Fitting a helical minibinder to bacterial single-stranded DNA-binding protein

Exposed beta strands pose an awkward chemical problem: greasy side chains lie among charged ones, and any backbone group that a binder takes away from water needs a new hydrogen-bond partner. This site on bacterial single-stranded DNA-binding protein offered such strands, flanked by loops, to an 87-residue minibinder with three helices. All structures and binding effects below were computed, and it would take experiments to confirm them.

Target sequence: MTLNKMMIIGNLGADPELRYTPSGKAVTNLRVAVNHNFKGADGEWQKETQWFNVEVWDQAAERAAEQLRKGNKVYAEGRLRTREWEGQDGQKRTSVEIRADRVQSLERREPGEGFGGGGMTDVPMETGAPAARPQAAASRPASGDEPFVDVDDIPF

Starting binder: SGGDDEELKRLLAKMKAVLAKLKRLQEEGASDEEIEDYIYRFQMYQIQFMIRADDGNHEAEEELNKLNAQFYNIFLRYIRRLMRRRQ

Modelled complex:
């Protein structure tokens, strides 16, 4: 098990973007929104969204692009990478990216499909992703400078 | 950098607290929404750790790896539950 393993559940903010490298390898980019409702320090409920760019390769890339749609709920797991880049306005920005080892749809489907080993194929330790259609979520930047607190009191 | 090391320790402490809460929520049969909220909290701390970590803090990375392994098992159990409901 690699020590750099990031696991997320979120909703696609756009349809998958499939492309092919010059060597003919398939790669699909998924923009995944991870949402969170929490109670702020003032007792008011807040909402945060963290965006991930999930990069899926090979057969899984083609399946993801064919079967996933904007709004679909997915599980993704892989190596986290942060990349710095400069925006058009000259500001430095950090993107949060995952090179996926596994991607799987978490959408409800018609009963009786994909059960057994097949339904769990893309849960950690396996590859490939089935189709899904969850709702998209709003975005917000991440935050998080907090001292030791009880988890029930942690704003986030 | 020294400031980053202290922040990494704070992140690990928050992650440990969230993980303990997640374990209790699963044992108590908490709702999907509540479990997903604490999964999200753990993941945000993972991201903040990875953004701030560069190299050279092996003790913090070792502790993160232990927490990640426990979280992975919790997350896998939760995903398996979601998949069974899809039937």
């Amino acid at each position: 098990m690699t020590l750099n393993k990031m696991m997320i559940i979120g909703n696609l903010g756009a349809d998958p973007e499939l492309r092919y490298t010059p060597s003919g390898k398939a790669v699909t980019n998924l923009r995944v929104a991870v949402n969170h409702n929490f109670k702020g320090a003032d007792g008011e409920w807040q909402k945060e969204t963290q965006w991930f760019n999930v990069e899926v390769w090979d057969q899984a890339a083609e399946r993801a692009a064919e079967q996933l749609r904007k709004g679909n709920k997915v599980y993704a797991e892989g190596r986290l990478r942060t990349r710095e880049w400069e925006g058009q306005d000259g500001q430095k920005r950090t993107s949060v990216e995952i090179r996926a080892d596994r991607v799987q749809s978490l959408e409800r489907r018609e009963p009786g499909e994909g059960f057994g080993g097949g339904g769990m194929t893309d849960v950690p330790m396996e590859t490939g992703a089935p189709a899904a259609r969850p709702q998209a979520a709003a975005s917000r930047p991440a935050s998080g400078d907090e001292p030791f607190v009880d988890v029930d009191d942690i704003p986030f | 950098s020294g400031g980053d090391d202290e922040e990494l320790k704070r992140l690990l402490a928050k992650m440990k607290a969230v993980l303990a809460k997640l374990k209790r929520l699963q044992e108590e049969g908490a709702s999907d929404e509540e479990i997903e909220d604490y999964i999200y909290r753990f993941q945000m701390y993972q991201i903040q750790f990875m953004i701030r970590a560069d190299d050279g803090n092996h003790e913090a990375e070792e502790e993160l790896n232990k927490l990640n392994a426990q979280f992975y098992n919790i997350f896998l159990r939760y995903i398996r539950r979601l998949m069974r409901r899809r039937q």

Each variant was made from the best design so far, which I call the template, and compared with it.

Binder substitutions p.Glu36Asp + p.Tyr38Leu vs. the starting template: equivalent in predicted binding. Both sat on helix 2. Glu36 had only grazed target Lys73, whereas the shorter Asp36 hydrogen-bonded to target His36 in a shifted pose. Neither residue at binder position 38 made a steady contact. The new hydrogen bond brought no net gain, and the template stayed.

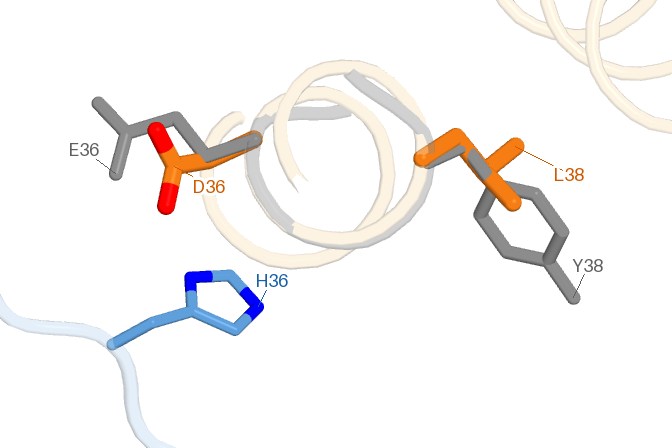
Binder p.Glu36Asp + p.Tyr38Leu near target His36, with the old binder overlaid on the new pose, old side chains gray, new ones orange and target residues blue. Throughout, dashed lines are the polar contacts of just the one model drawn; the discussion ignores those that don't recur across predictions.

The next variant carried p.Ile47Ser + p.Ile79Val + p.Arg85Asp; predicted binding was diminished. Binder Ile47 had rested against target Met6, Phe52 and Val96, and binder Ile79 against target Ile9 and Tyr75, while Arg85 had no steady partner. The variant could not be placed reliably and was dropped. Removing hydrophobic bulk from both helices was a plausible cause.

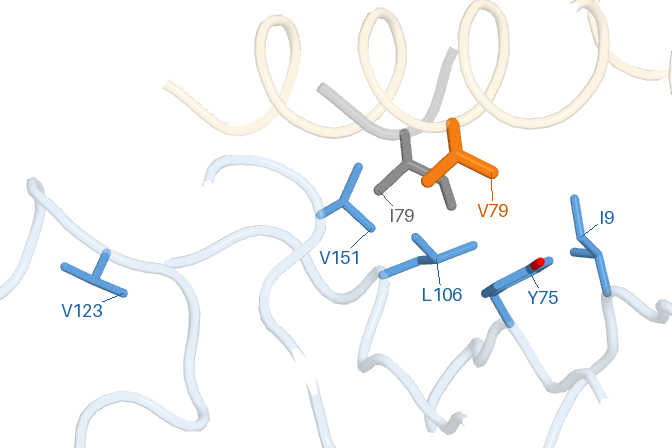
Binder p.Ile79Val with target Ile9, Tyr75 and Leu106.

Honestly, p.Arg41Lys + p.Tyr45Leu + p.Phe75Tyr looked like a wash in the predictions. On helix 3, binder Phe75 had covered target Met7, Ile8, Ile9 and Tyr75. The tyrosine kept only Met7 but hydrogen-bonded to its backbone. Binder Leu45 gained target Phe156, and position 41 lost a faint touch on target His36. Gains may have offset losses, and nothing was kept.

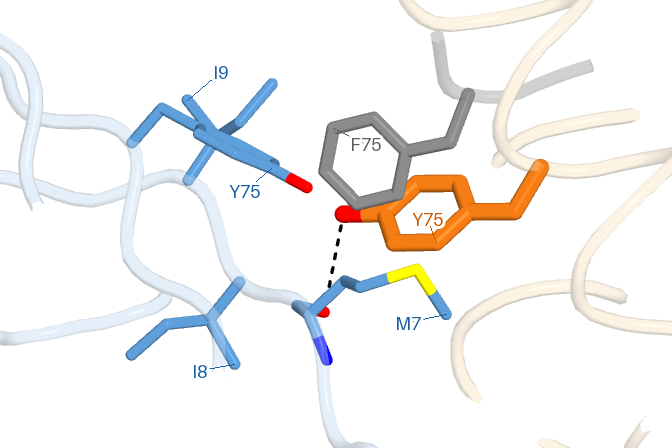
Binder p.Phe75Tyr with target Met7, Ile8, Ile9 and Tyr75.

Here p.Lys21Tyr + p.Tyr40His + p.Phe71Arg kept predicted binding steady. Binder Tyr40 had lain against target Val34 and His36, and binder Phe71 against target Met7; Lys21 had no lasting contact. With no trustworthy pose for the variant, contacts could not explain why such different chemistry was tolerated. The template was unchanged.

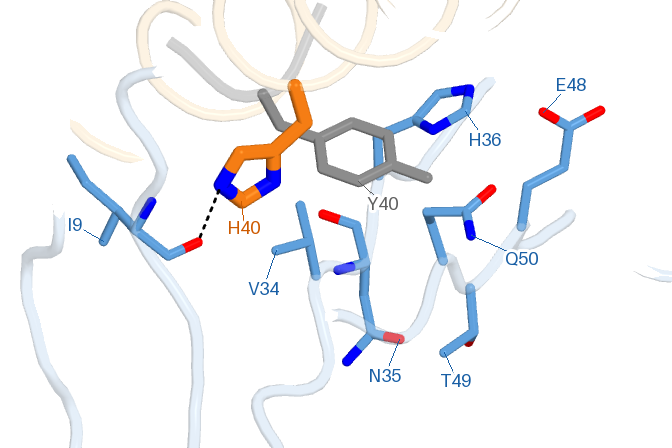
Binder p.Tyr40His with target Val34, Asn35 and His36.

Substitutions p.Glu7Gln + p.Lys14Arg vs. the template: computed to be equivalent. One removed a negative charge and the other preserved a positive one, at helix 1 positions that had not steadily engaged the target. That fitted a neutral result, although the variant's pose was uncertain. Neither was carried forward.

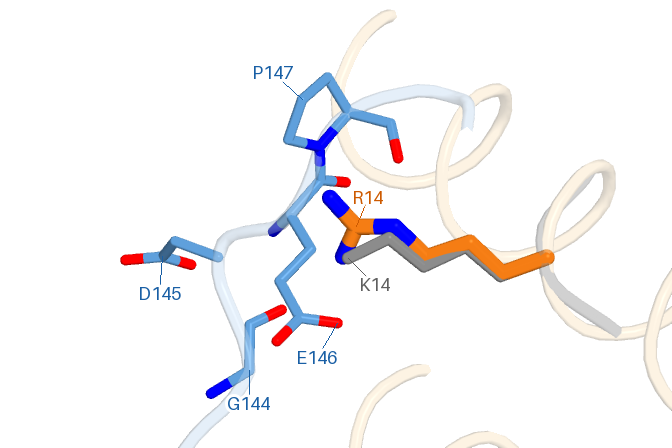
Binder p.Lys14Arg, overlaid on the earlier pose, near target Asp145, Glu146 and Pro147.

The variant was p.Tyr40His + p.Arg86Gln; modelled binding was preserved. Binder His40 still lay against target Val34 and His36 and added hydrogen bonds to the backbone of target Ile9 and Asn35. Binder Gln86 kept target Leu106 but lost Glu107. As the pose moved, binder Asp37 traded its hydrogen bond with target His36 for one with the Asn37 backbone, and binder Phe71 left target Met7. The exchange seemed even, and the template stood.

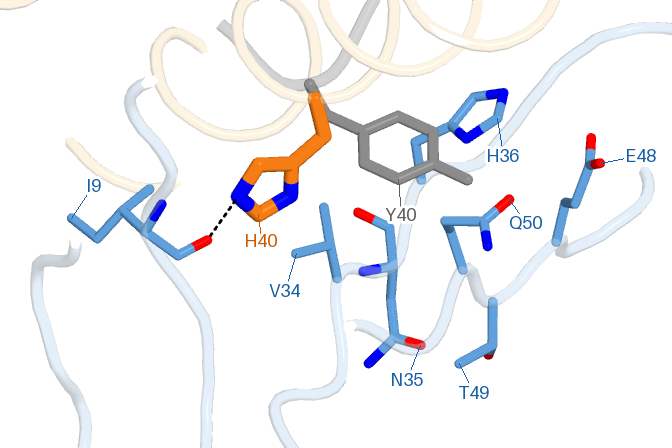
Binder p.Tyr40His with target Ile9, Val34, Asn35 and His36.

Honestly, p.Ile51Ala looked like an improvement in predicted binding, and it became the template. This helix 2 position touched target Thr82 both before and after, but the binder settled differently. A bulky, beta-branched isoleucine may have crowded that spot, and alanine is also the better helix former. The contact itself did not reveal the reason.

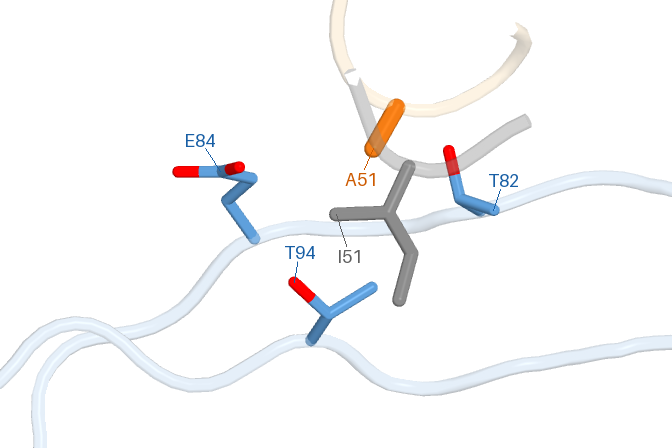
Binder p.Ile51Ala with target Thr82, Glu84 and Thr94.

Here p.Gln46Glu + p.Glu61Lys + p.Leu64Glu lowered predicted binding and was discarded. Binder Gln46 had brushed target Lys5, Met6 and Leu80, while binder Glu61 and Leu64 had brushed target Thr2. No dependable pose emerged. A carboxylate at position 46 might have been costly to shield from water beside hydrophobic residues, but all three substitutions altered charge.

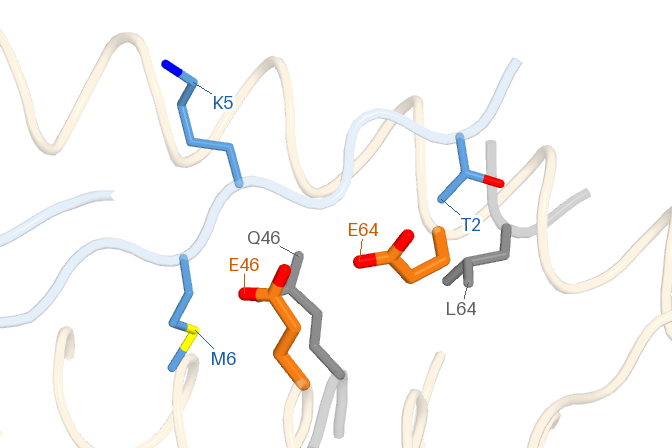
Binder p.Gln46Glu + p.Leu64Glu with target Thr2, Lys5 and Met6.

Substitutions p.Asn68Leu + p.Tyr72His vs. the template: stronger predicted binding, and both were kept. On helix 3, Leu68 gave up asparagine's hydrogen bond to the backbone of target Leu3 but still packed against that residue. Binder His72 retained target Met7 and released Lys5. In the new pose, binder Gln46 hydrogen-bonded to the target Lys5 backbone, while binder Asn65 lost its hold on the target's N-terminus. Pairing leucine with leucine may have outweighed the lost hydrogen bonds, though neither substitution was tried alone.

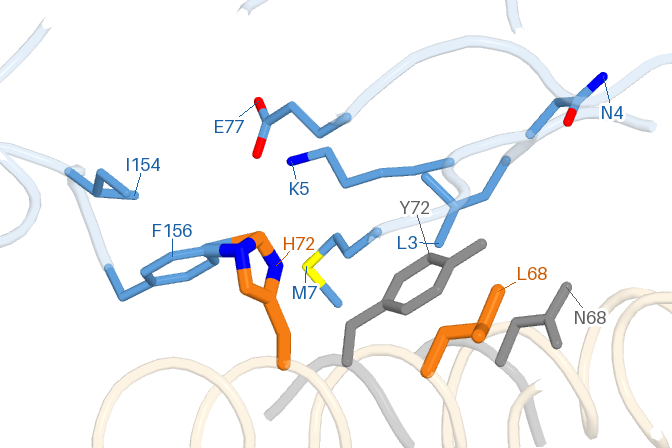
Binder p.Asn68Leu + p.Tyr72His with target Leu3, Lys5 and Met7.

The next variant carried p.Asp37Thr + p.Asn73Phe + p.Phe75Leu; computed binding was diminished. Binder Thr37 only skimmed target His36, where aspartate had made a hydrogen bond. Binder Leu75 held target Met7 but no longer reached Ile8, Ile9 or Tyr75, and binder Phe73 found no steady partner. Either loss could have mattered, and the variant was set aside.

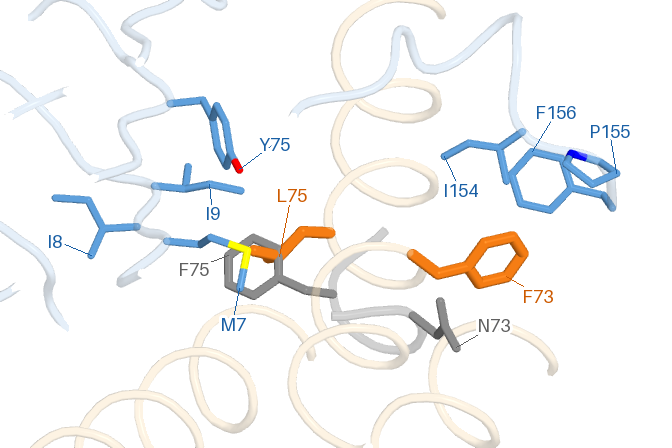
Binder p.Asn73Phe + p.Phe75Leu with target Met7, Ile9, Tyr75 and Phe156.

Honestly, p.Asn73Lys looked like a wash in the model. Neither side chain made steady contact with the target, so the added charge had no obvious partner. Elsewhere, binder Asn65 regained a hydrogen bond to the target Leu3 backbone and binder Phe75 slipped off target Tyr75. The template kept its asparagine.

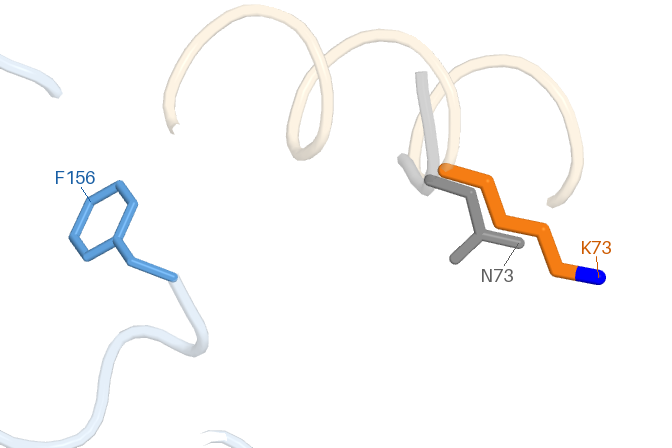
Binder p.Asn73Lys with target Phe156.

Here p.Ala53Ile + p.Ile79Leu kept expected binding steady. Binder position 53, in a loop, had no regular contact either way. Binder Leu79 preserved the packing against target Ile9 and Tyr75 and added Leu106. That hydrophobic patch apparently accepted either isomer, and neither substitution was adopted.

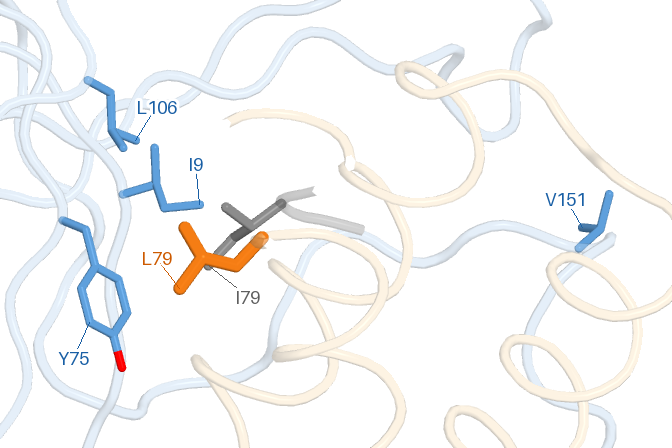
Binder p.Ile79Leu with target Ile9, Tyr75 and Leu106.

Substitutions p.Tyr40Trp + p.Phe75Val + p.Arg80Lys vs. the template: weaker by prediction, so none was kept. Binder Trp40 spread further than tyrosine, adding target Asn35 and Gln50 and a hydrogen bond to His36. Binder Val75, however, lost target Met7, Ile8 and Ile9, keeping only Tyr75. Binder Lys80 touched target Val149 instead of forming arginine's salt bridge with Asp152. Those losses probably outweighed anything the larger ring offered.

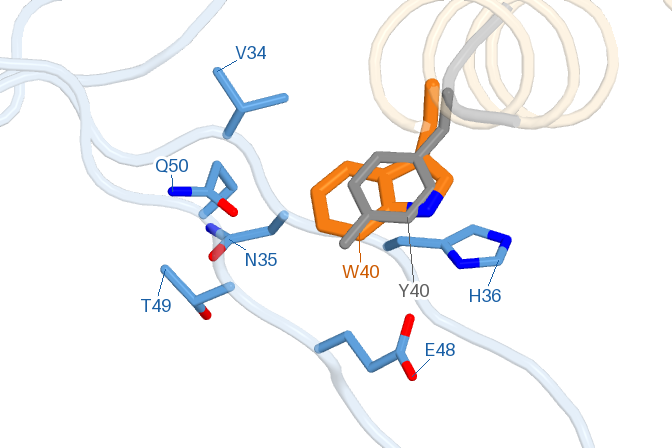
Binder p.Tyr40Trp with target Val34, His36, Glu48 and Gln50.

The variant was p.Asp37Ser + p.Tyr40Phe + p.Leu68Gln; predicted binding was diminished, and the template stayed. Binder Ser37 still hydrogen-bonded to target His36, and Phe40 retained tyrosine's packing partners. Binder Gln68, though, hardly reached target Leu3, and in the shifted pose binder Phe71 and Leu76 came off target Met7 and Ile154, respectively. Lost hydrophobic packing along helix 3 seemed the likeliest explanation, without proving any one substitution responsible.

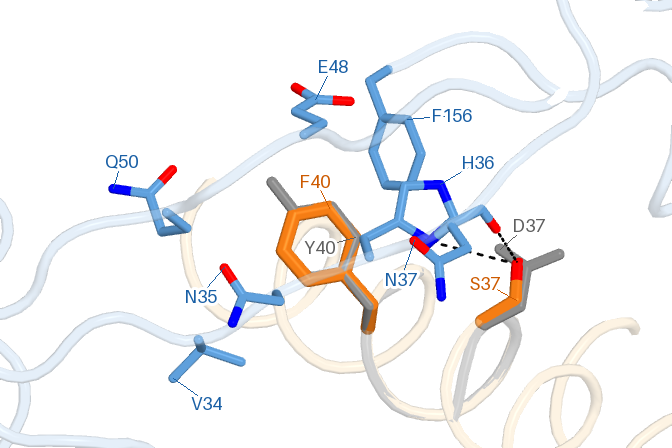
Binder p.Asp37Ser + p.Tyr40Phe near target Val34, His36 and Glu48, with the old binder overlaid on the new pose.

Honestly, p.Phe75Met looked like an improvement in computed binding, and it entered the template. Methionine covered target Met7, Ile8, Ile9 and Tyr75, just as phenylalanine had. The pose adjusted, with new hydrogen bonds from binder His72 to target Glu77 and from binder Arg86 to the target Leu106 backbone. My inference was that a long, flexible chain kept the reach that leucine and valine had lacked while letting its neighbors settle better than a rigid ring did.

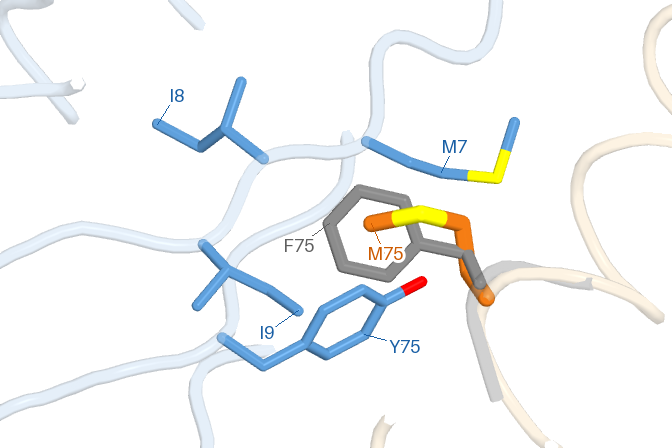
Binder p.Phe75Met near target Met7, Ile8, Ile9 and Tyr75, with the old binder overlaid on the new pose.

Here p.Met50Leu lowered predicted binding sharply and was rejected. On helix 2, Met50 had touched both target Asn4 and Leu80. Leucine kept only Leu80, and the pose moved, bringing binder Gln43 against target Ile8. The shorter, branched side chain may have fitted poorly where methionine could thread through, although the modest contact change did not fully explain so large a drop.

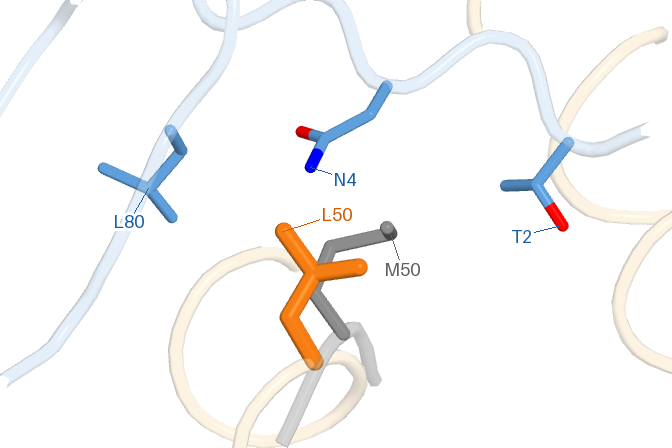
Binder p.Met50Leu with target Thr2, Asn4 and Leu80.

Substitutions p.Ile47Leu + p.Leu82Ile + p.Arg86Asn vs. the template: stronger predicted binding, and all were kept. Binder Leu47 stayed on target Met6 but exchanged Phe52 and Val96 for Gln50 and Leu80. Binder position 82, previously just grazing target Ile9 and Lys73, now packed against Leu106, as did binder Ile79. Binder Asn86 preserved the hydrogen bond to the target Leu106 backbone without placing a positive charge beside target Lys73. Both repacking and relief of repulsion could have helped, and their shares could not be separated.

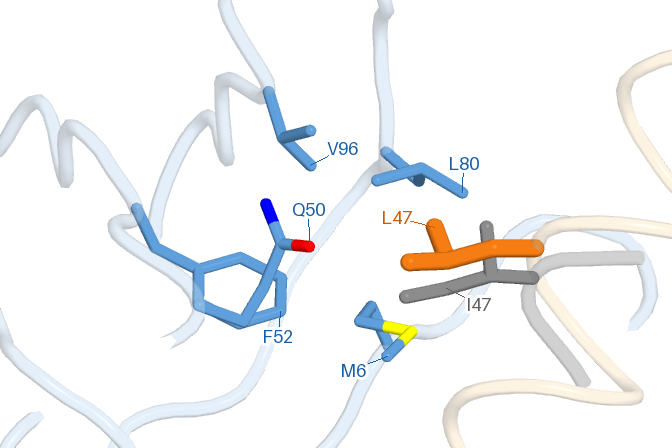
Binder p.Ile47Leu with target Met6, Gln50, Phe52, Leu80 and Val96.

That variant was the best overall, with far better predicted binding than the start and a confidently modelled interface. It carried p.Ile47Leu + p.Ile51Ala + p.Asn68Leu + p.Tyr72His + p.Phe75Met + p.Leu82Ile + p.Arg86Asn.

Final binder: SGGDDEELKRLLAKMKAVLAKLKRLQEEGASDEEIEDYIYRFQMYQLQFMARADDGNHEAEEELNKLLAQFHNIMLRYIRRIMRRNQ

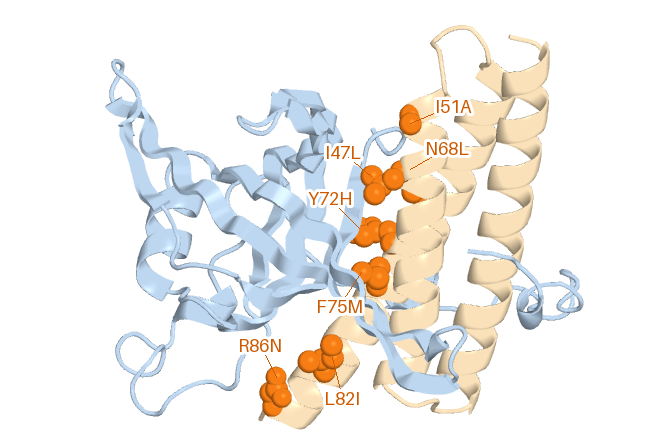
The whole final complex, with the target pale blue, the binder pale orange and side chains that differ from the start as orange spheres.

Taken together, the predictions favored a hydrophobic face on binder helices 2 and 3 with closely matched side-chain shapes. The clearest evidence came from single substitutions: methionine at 50 against target Leu80, alanine at 51 against target Thr82, and methionine at 75 across target Met7, Ile8, Ile9 and Tyr75. Combined substitutions gave more tentative support to leucine at 47 on target Met6, leucine at 68 on target Leu3, histidine at 72 near target Met7 and Glu77, and isoleucine at 82 with asparagine at 86 beside target Leu106. Position 79 accepted isoleucine or leucine.

Around that face, the favored model had binder Gln43, Gln46 and Asn65 hydrogen-bonding to the target backbone, and binder Asp37 and Tyr40 meeting target His36. Binder Lys21 and Tyr38 also engaged Val151 and Asp152 in the target's tail. The predictions argued most firmly against leucine at 50. With less certainty, they disfavored branched aliphatic residues at 75, polar ones at 47 or 68, new negative charges at 46 or 64, and a positive charge beside target Lys73. Extra hydrogen bonds alone did not reliably improve predicted binding, particularly when hydrophobic packing was lost along the way.